# Mutational analysis of a nanobody against a Chlorobium RelE/ParE family toxin

The site on this type II toxin-antitoxin system toxin from Chlorobium mixes aromatic and aliphatic side chains with numerous arginines. A binder must therefore cover nonpolar surface while accommodating positive charges that are costly to bury. All structures and outcomes here come from computational prediction and may differ from real binding.

Target sequence: MKYRIVSLAAEDLAGAVNYYEAQRAGLGSDFLDEFEASLDRICQCPDAWREVSHNHRRHLFRRFPYAVLYYNDGNEIIVSGVMNLRMDPEKQRQRIERM

Starting nanobody sequence: QVQLQESGGGLVQAGGSLRLSCAVSGSIVSDLFMDWYRQAPGKQRELVASLLTGGITLYADSVKGRFTITRDNAKNTVYLQMNSLKPEDTAVYYCHALKIDYDESNDYEDYWGQGTQVTVSS

Folding the sequences together gives this model.
């Protein structure tokens, strides 16, 4: 399954990588590895993960309190966000609505 | 159901130390993302320290070098050692846990303690 990362999701990813790298050298690289592993699982089984709204799904990381937000547009997987799970619930809902 | 009980807050002089405790029940503490937050009057709640499930510790810049988060798996308890306290550290401190359920619901839940007051006088 092919995928595409929208600019907002790329910004989320860069922000998280920079945050963790600033905390400890190499931790940003570990975050990126987790993101890539999450994408692999999504692309293998796109419908296996928690539906958060109509046709929009969430894949949870194992090592970091983050999730990938995505949907399938009928042709490819669209990565629409990399969301911090510690974010205020109202802000999380607003992110999902902008998908 | 995960429950969190903070203790160890109080009044301390500037330059002093306190150790906060967060006793965890309803889950094994090493399976959780554990955080300490604080909230001063009229301010937003802010993240102070984090302990990832893999044992990695993270700190806000304002407390780095002064505060230390640790975990005691045998007591199922997380601690926040606060040294070189300043009046600006005055706040209610909250223990927070995030539990991710990969096997059952493929979902997550967050849990909060009731908070413990820390007051640093000059």
């Amino acid at each position: 399954m092919k995928y595409r990362i929208v600019s907002l999701a790329a910004e989320d990813l860069a922000g998280a990588v920079n945050y963790y790298e600033a905390q400890r050298a190499g931790l940003g690289s570990d975050f990126l590895d987790e993101f890539e592993a999450s994408l692999d699982r999504i692309c293998q089984c796109p419908d296996a993960w928690r539906e958060v709204s109509h046709n929009h799904r969430r894949h949870l990381f194992r090592r970091f309190p983050y999730a990938v937000l995505y949907y399938n547009d009928g042709n490819e997987i669209i990565v629409s966000g990399v969301m911090n799970l510690r974010m205020d619930p109202e802000k999380q809902r607003q992110r999902i609505e902008r998908m | 159901q995960v429950q969190l009980q903070e203790s160890g807050g109080g009044l301390v002089q500037a330059g002093g130390s306190l150790r906060l405790s967060c006793a965890v029940s309803g889950s094994i503490v090493s399976d959780l993302f554990m955080d300490w937050y604080r909230q001063a009057p009229g301010k937003q709640r802010e993240l102070v320290a984090s302990l990832l499930t893999g044992g990695i510790t993270l700190y806000a810049d304002s407390v780095k070098g002064r505060f230390t988060i640790t975990r005691d798996n045998a007591k199922n308890t997380v601690y926040l050692q606060m040294n070189s306290l300043k009046p600006e550290d005055t706040a209610v401190y909250y223990c927070h846990a995030l539990k991710i359920d990969y096997d059952e619901s493929n979902d997550y839940e967050d849990y909060w303690g009731q908070g413990t007051q820390v007051t640093v006088s000059s």

Numbering is sequential along each chain rather than by an antibody scheme. Residues belong to the nanobody unless identified as the target's. Each variant is compared with the baseline, the best design up to that point.

Variant 1. L52V shortens a CDR2 leucine resting on target Phe64, and Y108H replaces a CDR3 tyrosine that lies against target Arg58, Leu60 and Leu85 and hydrogen-bonds to Gln92. Predicted affinity decreases sharply. No reliable binding orientation emerges, possibly because both smaller side chains give up nonpolar surface.

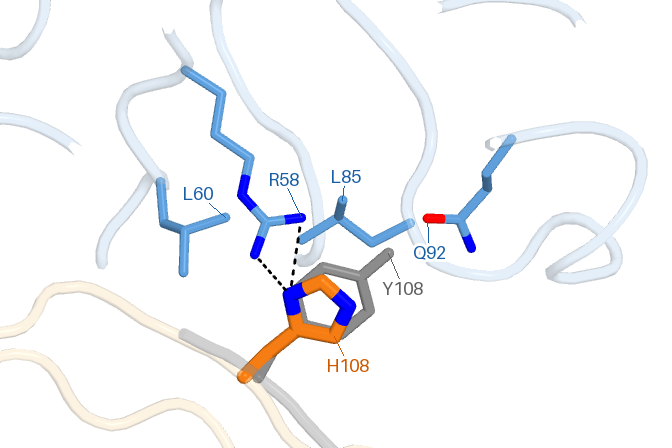
Y108H with target Arg58, Leu60, Leu85 and Gln92, showing the old side chain in gray, the new in orange and target residues in blue. These views use one predicted model apiece and draw its polar contacts as dashes; the text counts only contacts that most of the models share.

Variant 2. L58Y enlarges a CDR2 residue contacting target Tyr20 and Gln23, while S105W alters a CDR3 serine whose backbone bonds to target Arg50. The pair is inferior by the score. Tyr58 only grazes target Tyr19, Trp105 finds no lasting partner, and Leu52 leaves target Phe64. The added bulk may displace the nanobody.

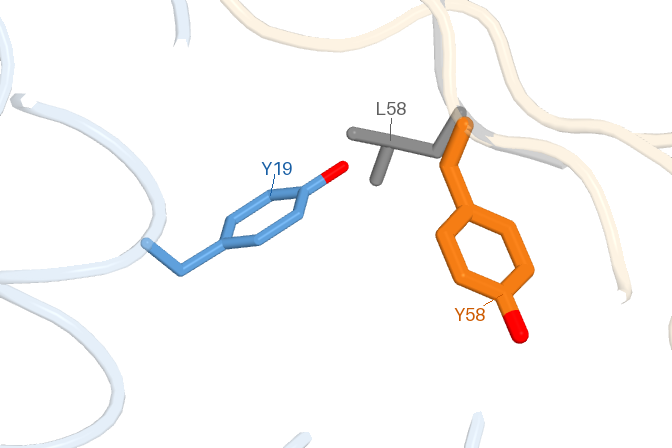
L58Y near target Tyr19, with the previous binder superimposed on the new pose.

Variant 3. S50D and Y59F change two CDR2 hydrogen-bonding residues: Ser50 bonds to target Arg86, and the Tyr59 backbone to target Gln23. This variant is far inferior by the score. Asp50 forms a salt bridge with the arginine, but Phe59 loses the backbone bond. Burying a second carboxylate near Asp35, already paired with that arginine, may be costly.

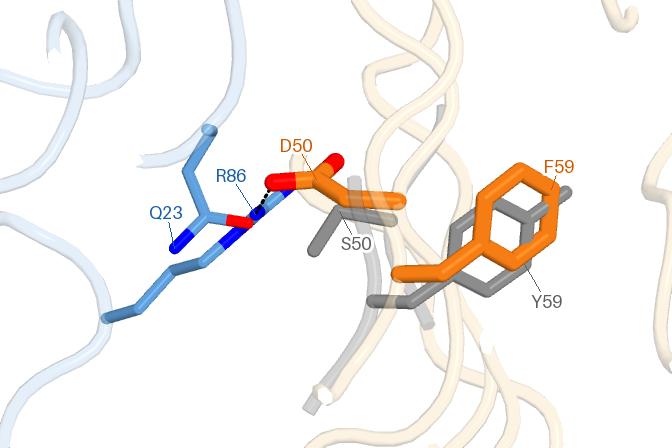
S50D and Y59F with target Gln23 and Arg86.

Variant 4. L58V trims the leucine against target Tyr20 and Gln23, and D110Q neutralizes a CDR3 aspartate with no persistent target contact. Predicted affinity increases, and both mutations enter the baseline. Val58 meets target Tyr19 and Gln23. Gln110 lies against target Arg86 and hydrogen-bonds to the backbone of Leu85 and Met87. Unlike aspartate, its amide can donate to backbone carbonyls, a plausible benefit that cannot be separated from that of Val58.

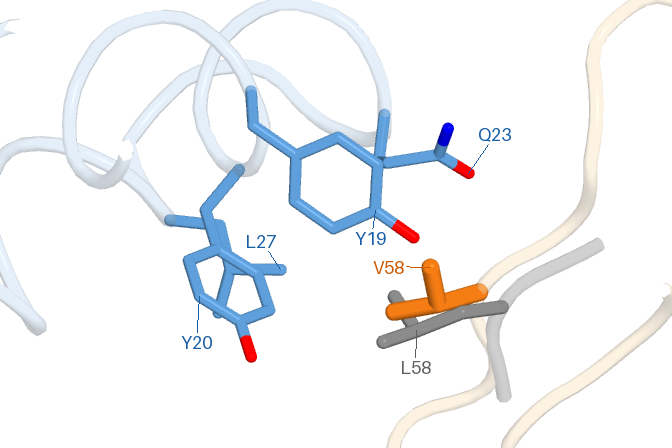
L58V with target Tyr19, Tyr20, Gln23 and Leu27.

Variant 5. In CDR3, Y102P replaces a tyrosine against target Arg62, and N106Q lengthens an asparagine that skims target Trp49, Arg50, Arg58 and Leu60. The result is superior by the score and becomes the baseline. Gln106 packs against target Trp49, Arg50 and Leu60, with backbone-mediated hydrogen bonds to Arg58 and Leu60. Pro102 keeps the contact with target Arg62, which gains a salt bridge to Asp103. Longer reach and a stiffer loop may both contribute.

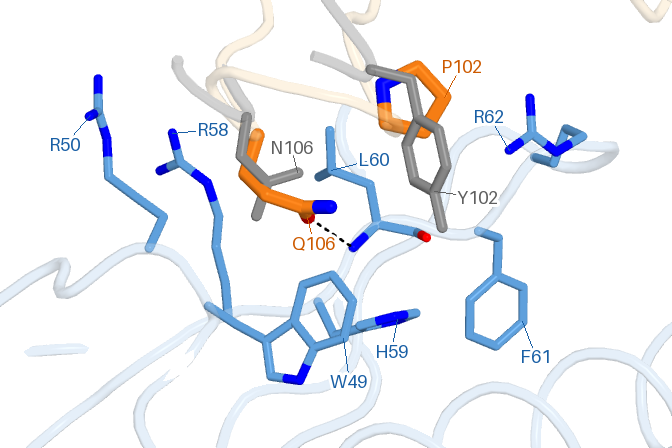
N106Q and Y102P with target Trp49, Arg50 and Arg58 through Arg62.

Variant 6. L52W enlarges the leucine on target Phe64, and Q106R replaces the glutamine bonded to target Arg58 and Leu60. A large decrease in predicted affinity follows. Trp52 additionally reaches target Tyr20 and Pro65, but Arg106 makes only marginal contact and the Asp103 salt bridge disappears. A cation probably fits poorly among the target's arginines, though the tryptophan may also be too large.

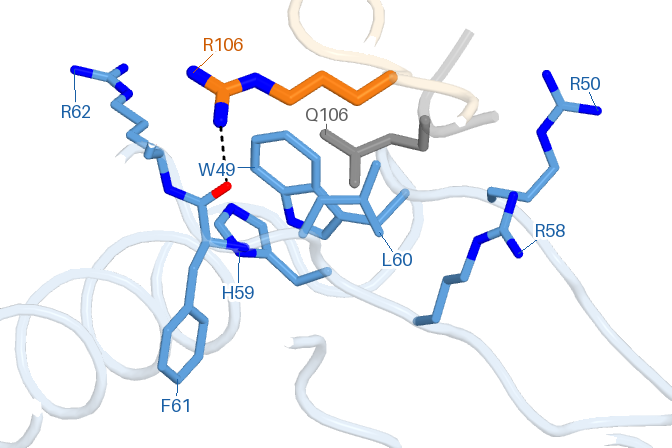
Q106R with target Trp49, Arg50 and Arg58 through Arg62.

Variant 7. S50H replaces the serine bonded to target Arg86, and P102Q the proline against target Arg62. By the score, the variant is markedly inferior. His50 loses the hydrogen bond. Gln102 bonds to the backbone of target Phe61, but Asp103 loses its salt bridge and Tyr108 leaves target Leu60. Crowding at position 50 or a looser CDR3 could be responsible.

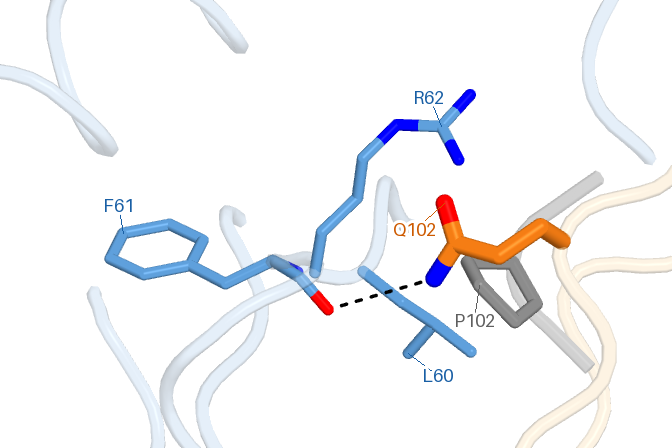
P102Q with target Leu60, Phe61 and Arg62.

Variant 8. D35N neutralizes the CDR1 aspartate paired with target Arg86, and L98F enlarges a CDR3 leucine against target Pro65 and Leu85. Predicted affinity decreases greatly. Asn35 still hydrogen-bonds to the arginine and Phe98 keeps both of leucine's partners, yet His96 and Gln110 no longer pack against target Arg86. The rigid ring may disturb this closely fitted region.

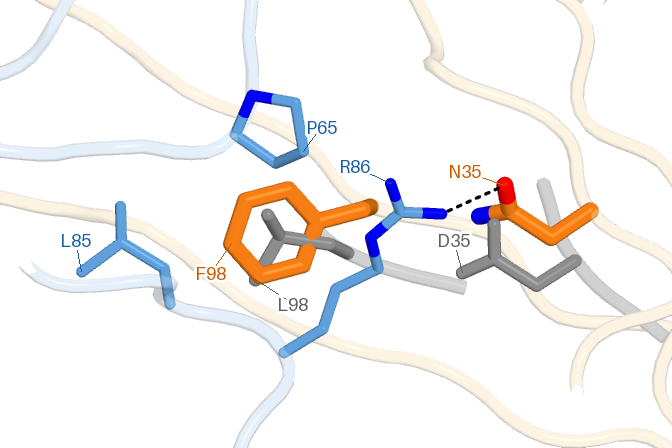
L98F and D35N with target Pro65, Leu85 and Arg86.

Variant 9. D103Y removes the aspartate paired with target Arg62, and Y108L replaces the tyrosine spanning target Arg58, Leu60, Leu85 and Gln92. The combination proves inferior by the score. Tyr103 merely leans on the arginine, Leu108 retains only target Arg58 and Leu85, and Asp107 loses its salt bridge to target Arg58. Nonpolar contact apparently does not compensate for the missing polar bonds.

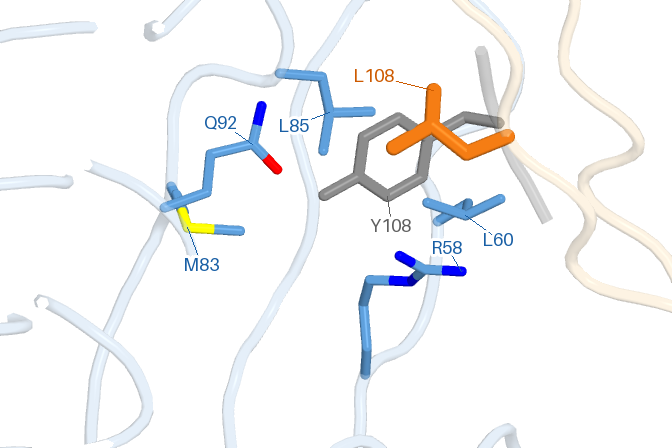
Y108L with target Arg58, Leu60, Met83, Leu85 and Gln92.

Variant 10. S105T adds a methyl group to a serine now just brushing target Arg50, and Q110N shortens the glutamine bonded to the backbone of target Leu85 and Met87. Predicted affinity is essentially unchanged, and the baseline stays. Thr105 remains peripheral, while Asn110 keeps only the bond to target Leu85, suggesting that a shorter amide can suffice.

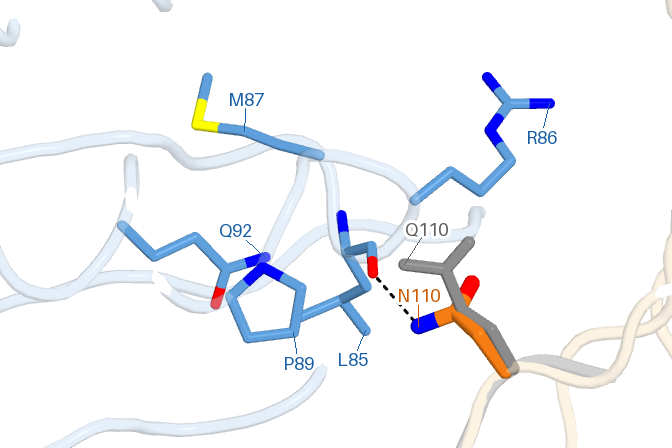
Q110N with target Leu85, Arg86, Met87, Pro89 and Gln92.

Variant 11. I56D charges a CDR2 position against target Arg24 and Leu27, and L98Y replaces the leucine on target Pro65 and Leu85. The variant is much inferior by the score. Asp56 pairs with target Arg24 but also approaches the like-charged Asp30. Tyr98 bonds to the backbone of target Leu85 and Arg86, while the Asp107 salt bridge is lost. Repulsion and crowding may outweigh the new bonds.

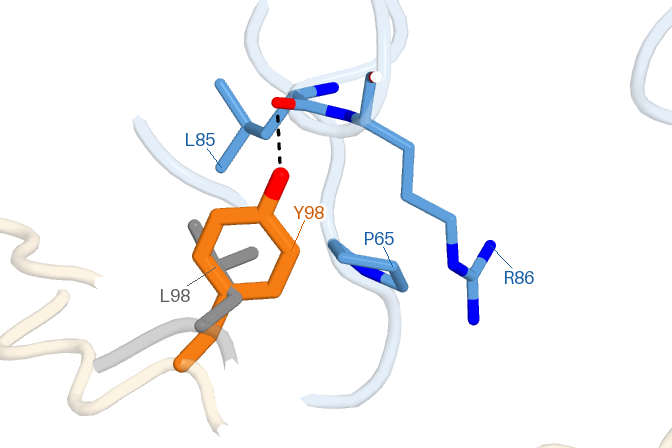
L98Y with target Pro65, Leu85 and Arg86.

Variant 12. D35G deletes the side chain salt-bridged to target Arg86, and L52F puts a ring in place of the leucine on target Phe64. Predicted affinity increases, so both are carried forward. Gly35 has no persistent contact, but Phe52 covers target Tyr20, Phe64 and Pro65. Ile56 now reaches target Phe64 and Leu98 target Arg86, although Gln106 leaves target Leu60. Improved nonpolar packing plausibly offsets the lost salt bridge, though neither mutation is tested alone.

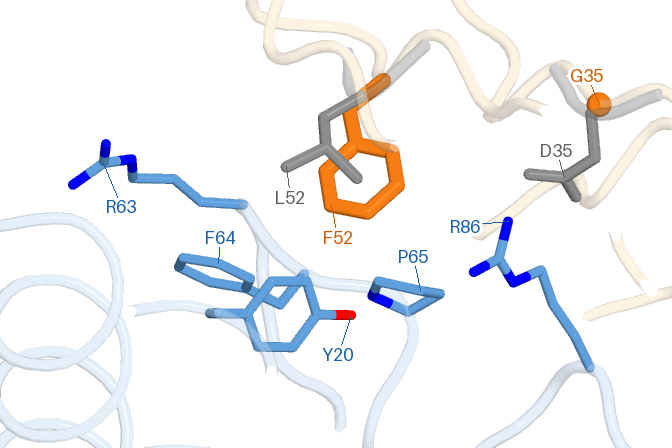
L52F and D35G with target Tyr20, Arg63, Phe64, Pro65 and Arg86.

Variant 13. S105R replaces the serine whose backbone again bonds to target Arg50, and Y108R the tyrosine across target Arg58, Leu60, Leu85 and Gln92. Predicted affinity decreases steeply. The complex has no dependable arrangement, consistent with repulsion from the target's arginines and loss of the aromatic ring.

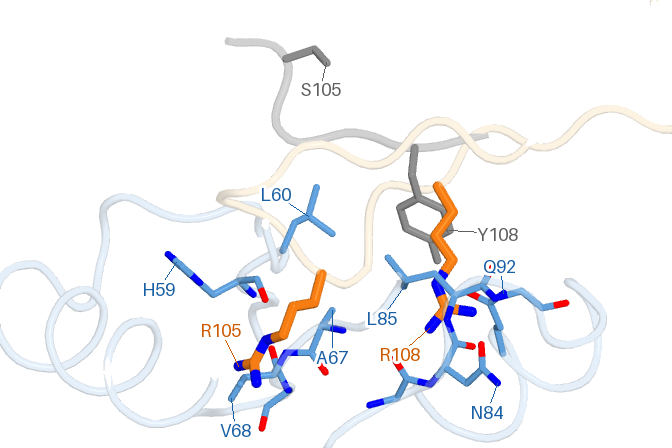
Y108R and S105R superimposed on the earlier design's pose, with target residues including Leu60, Leu85, Arg86 and Gln92.

Variant 14. I56Y replaces the isoleucine against target Leu27 and Phe64, and L98W the leucine against target Pro65, Leu85 and Arg86. The score places this variant as far inferior. Its binding orientation is uncertain, so no new contacts can be assigned. Either ring may exceed the available space.

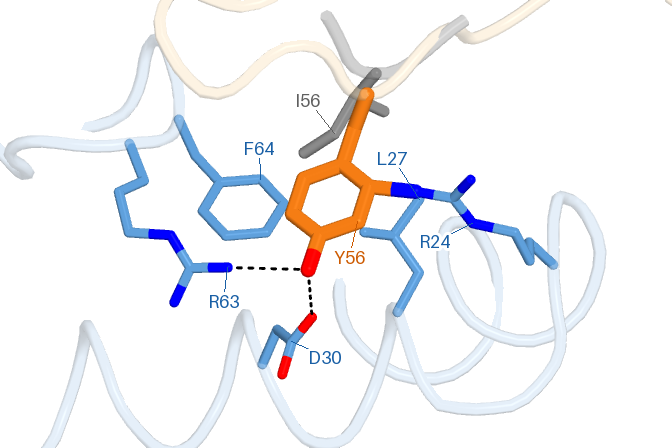
I56Y with target Arg24, Leu27, Asp30, Arg63 and Phe64.

Variant 15. S50V removes the hydroxyl bonded to target Arg86, and Y59F again changes the tyrosine whose backbone bonds to target Gln23. The decrease in predicted affinity is large. Phe59 preserves its backbone bond, whereas Val50 cannot hydrogen-bond to the arginine, and Leu98 also loses contact with it. This points toward the serine, although an effect of Y59F cannot be excluded.

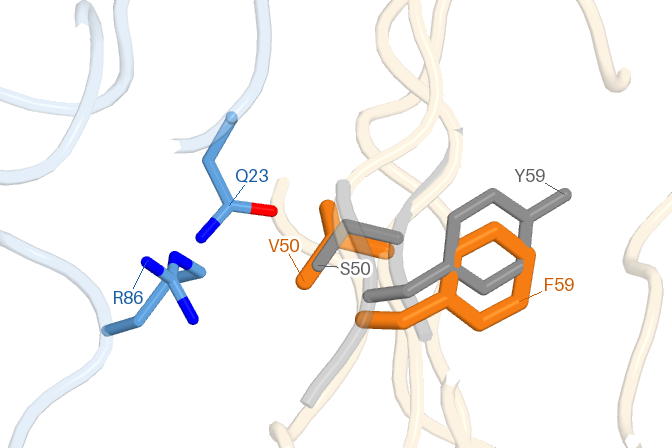
Y59F and S50V with target Gln23 and Arg86.

Variant 16. I56F replaces the isoleucine on target Leu27 and Phe64, and P102R the proline on target Arg62. These mutations leave the design greatly inferior by the score. Neither new residue holds a stable contact, and the Asp103 salt bridge breaks. Bulk at position 56 and like charge near target Arg62 may shift the nanobody.

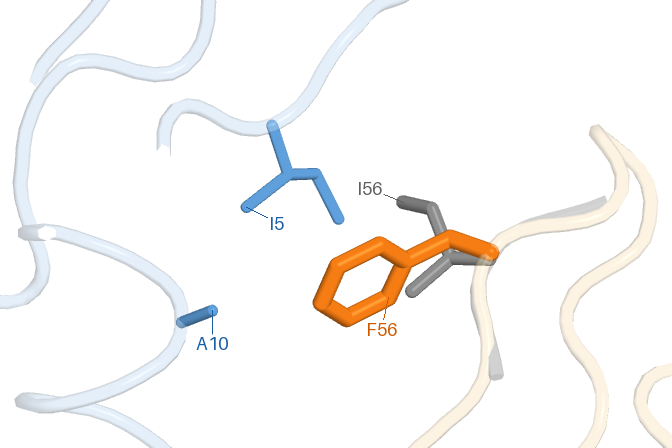
I56F with target Ile5 and Ala10, with the previous binder superimposed on the new pose.

Variant 17. I56M substitutes an unbranched chain against target Leu27 and Phe64, and I100G removes a CDR3 side chain against target Leu60 and Leu85. Predicted affinity decreases. Met56 keeps both partners, but Gly100 scarcely reaches target Leu60 and the Gln106 hydrogen bonds rearrange. Lost hydrophobic cover at position 100 is the likelier cause.

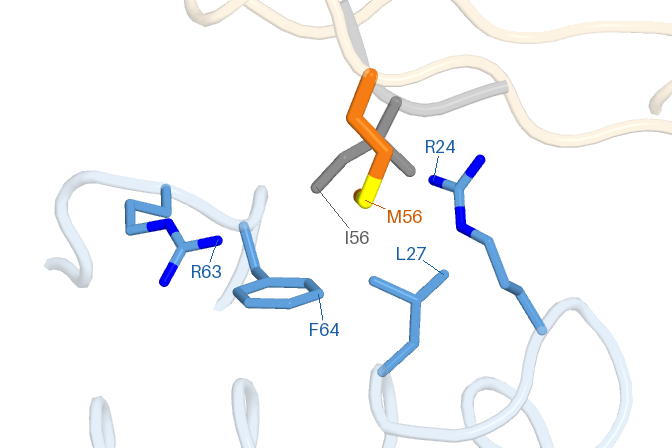
I56M with target Arg24, Leu27, Arg63 and Phe64.

The best design is variant 12, carrying D35G, L52F, L58V, Y102P, N106Q and D110Q. It is far superior to the start by the score, and its interface is predicted with confidence.

Final nanobody sequence: QVQLQESGGGLVQAGGSLRLSCAVSGSIVSDLFMGWYRQAPGKQRELVASLFTGGITVYADSVKGRFTITRDNAKNTVYLQMNSLKPEDTAVYYCHALKIDPDESQDYEQYWGQGTQVTVSS

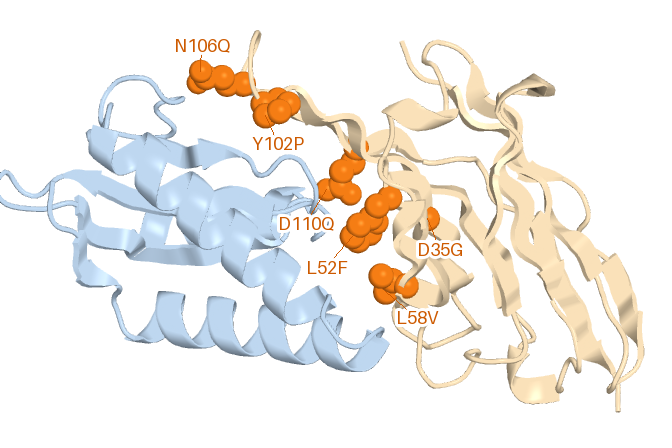
The final complex, with the target in pale blue, the binder in pale orange and side chains differing from the start as orange spheres.

Because mutations come in pairs, preferences at single positions remain inferences. The predictions favor aromatic Phe33 and Phe52 over target Phe64 and Pro65, with compact Ile56 and Val58 against the helical surface bearing target Tyr19, Tyr20 and Leu27. Aliphatic Leu98 and Ile100, together with Tyr108, cover target Leu60 and Leu85, and the tyrosine also bonds to target Gln92.

Among the polar contacts, they favor the small Ser50 hydroxyl at target Arg86, and Asp103 and Asp107 opposite target Arg62 and Arg58. Proline suits position 102, and neutral amides at 106 and 110 reach the target backbone. They disfavor added arginines in CDR3, aromatic rings at 56 or 98, and replacement of Ser50 or Tyr108. A salt bridge alone does not ensure higher predicted affinity: variants adding one at 50 or 56 fare much worse, while the best design gives up the one at 35.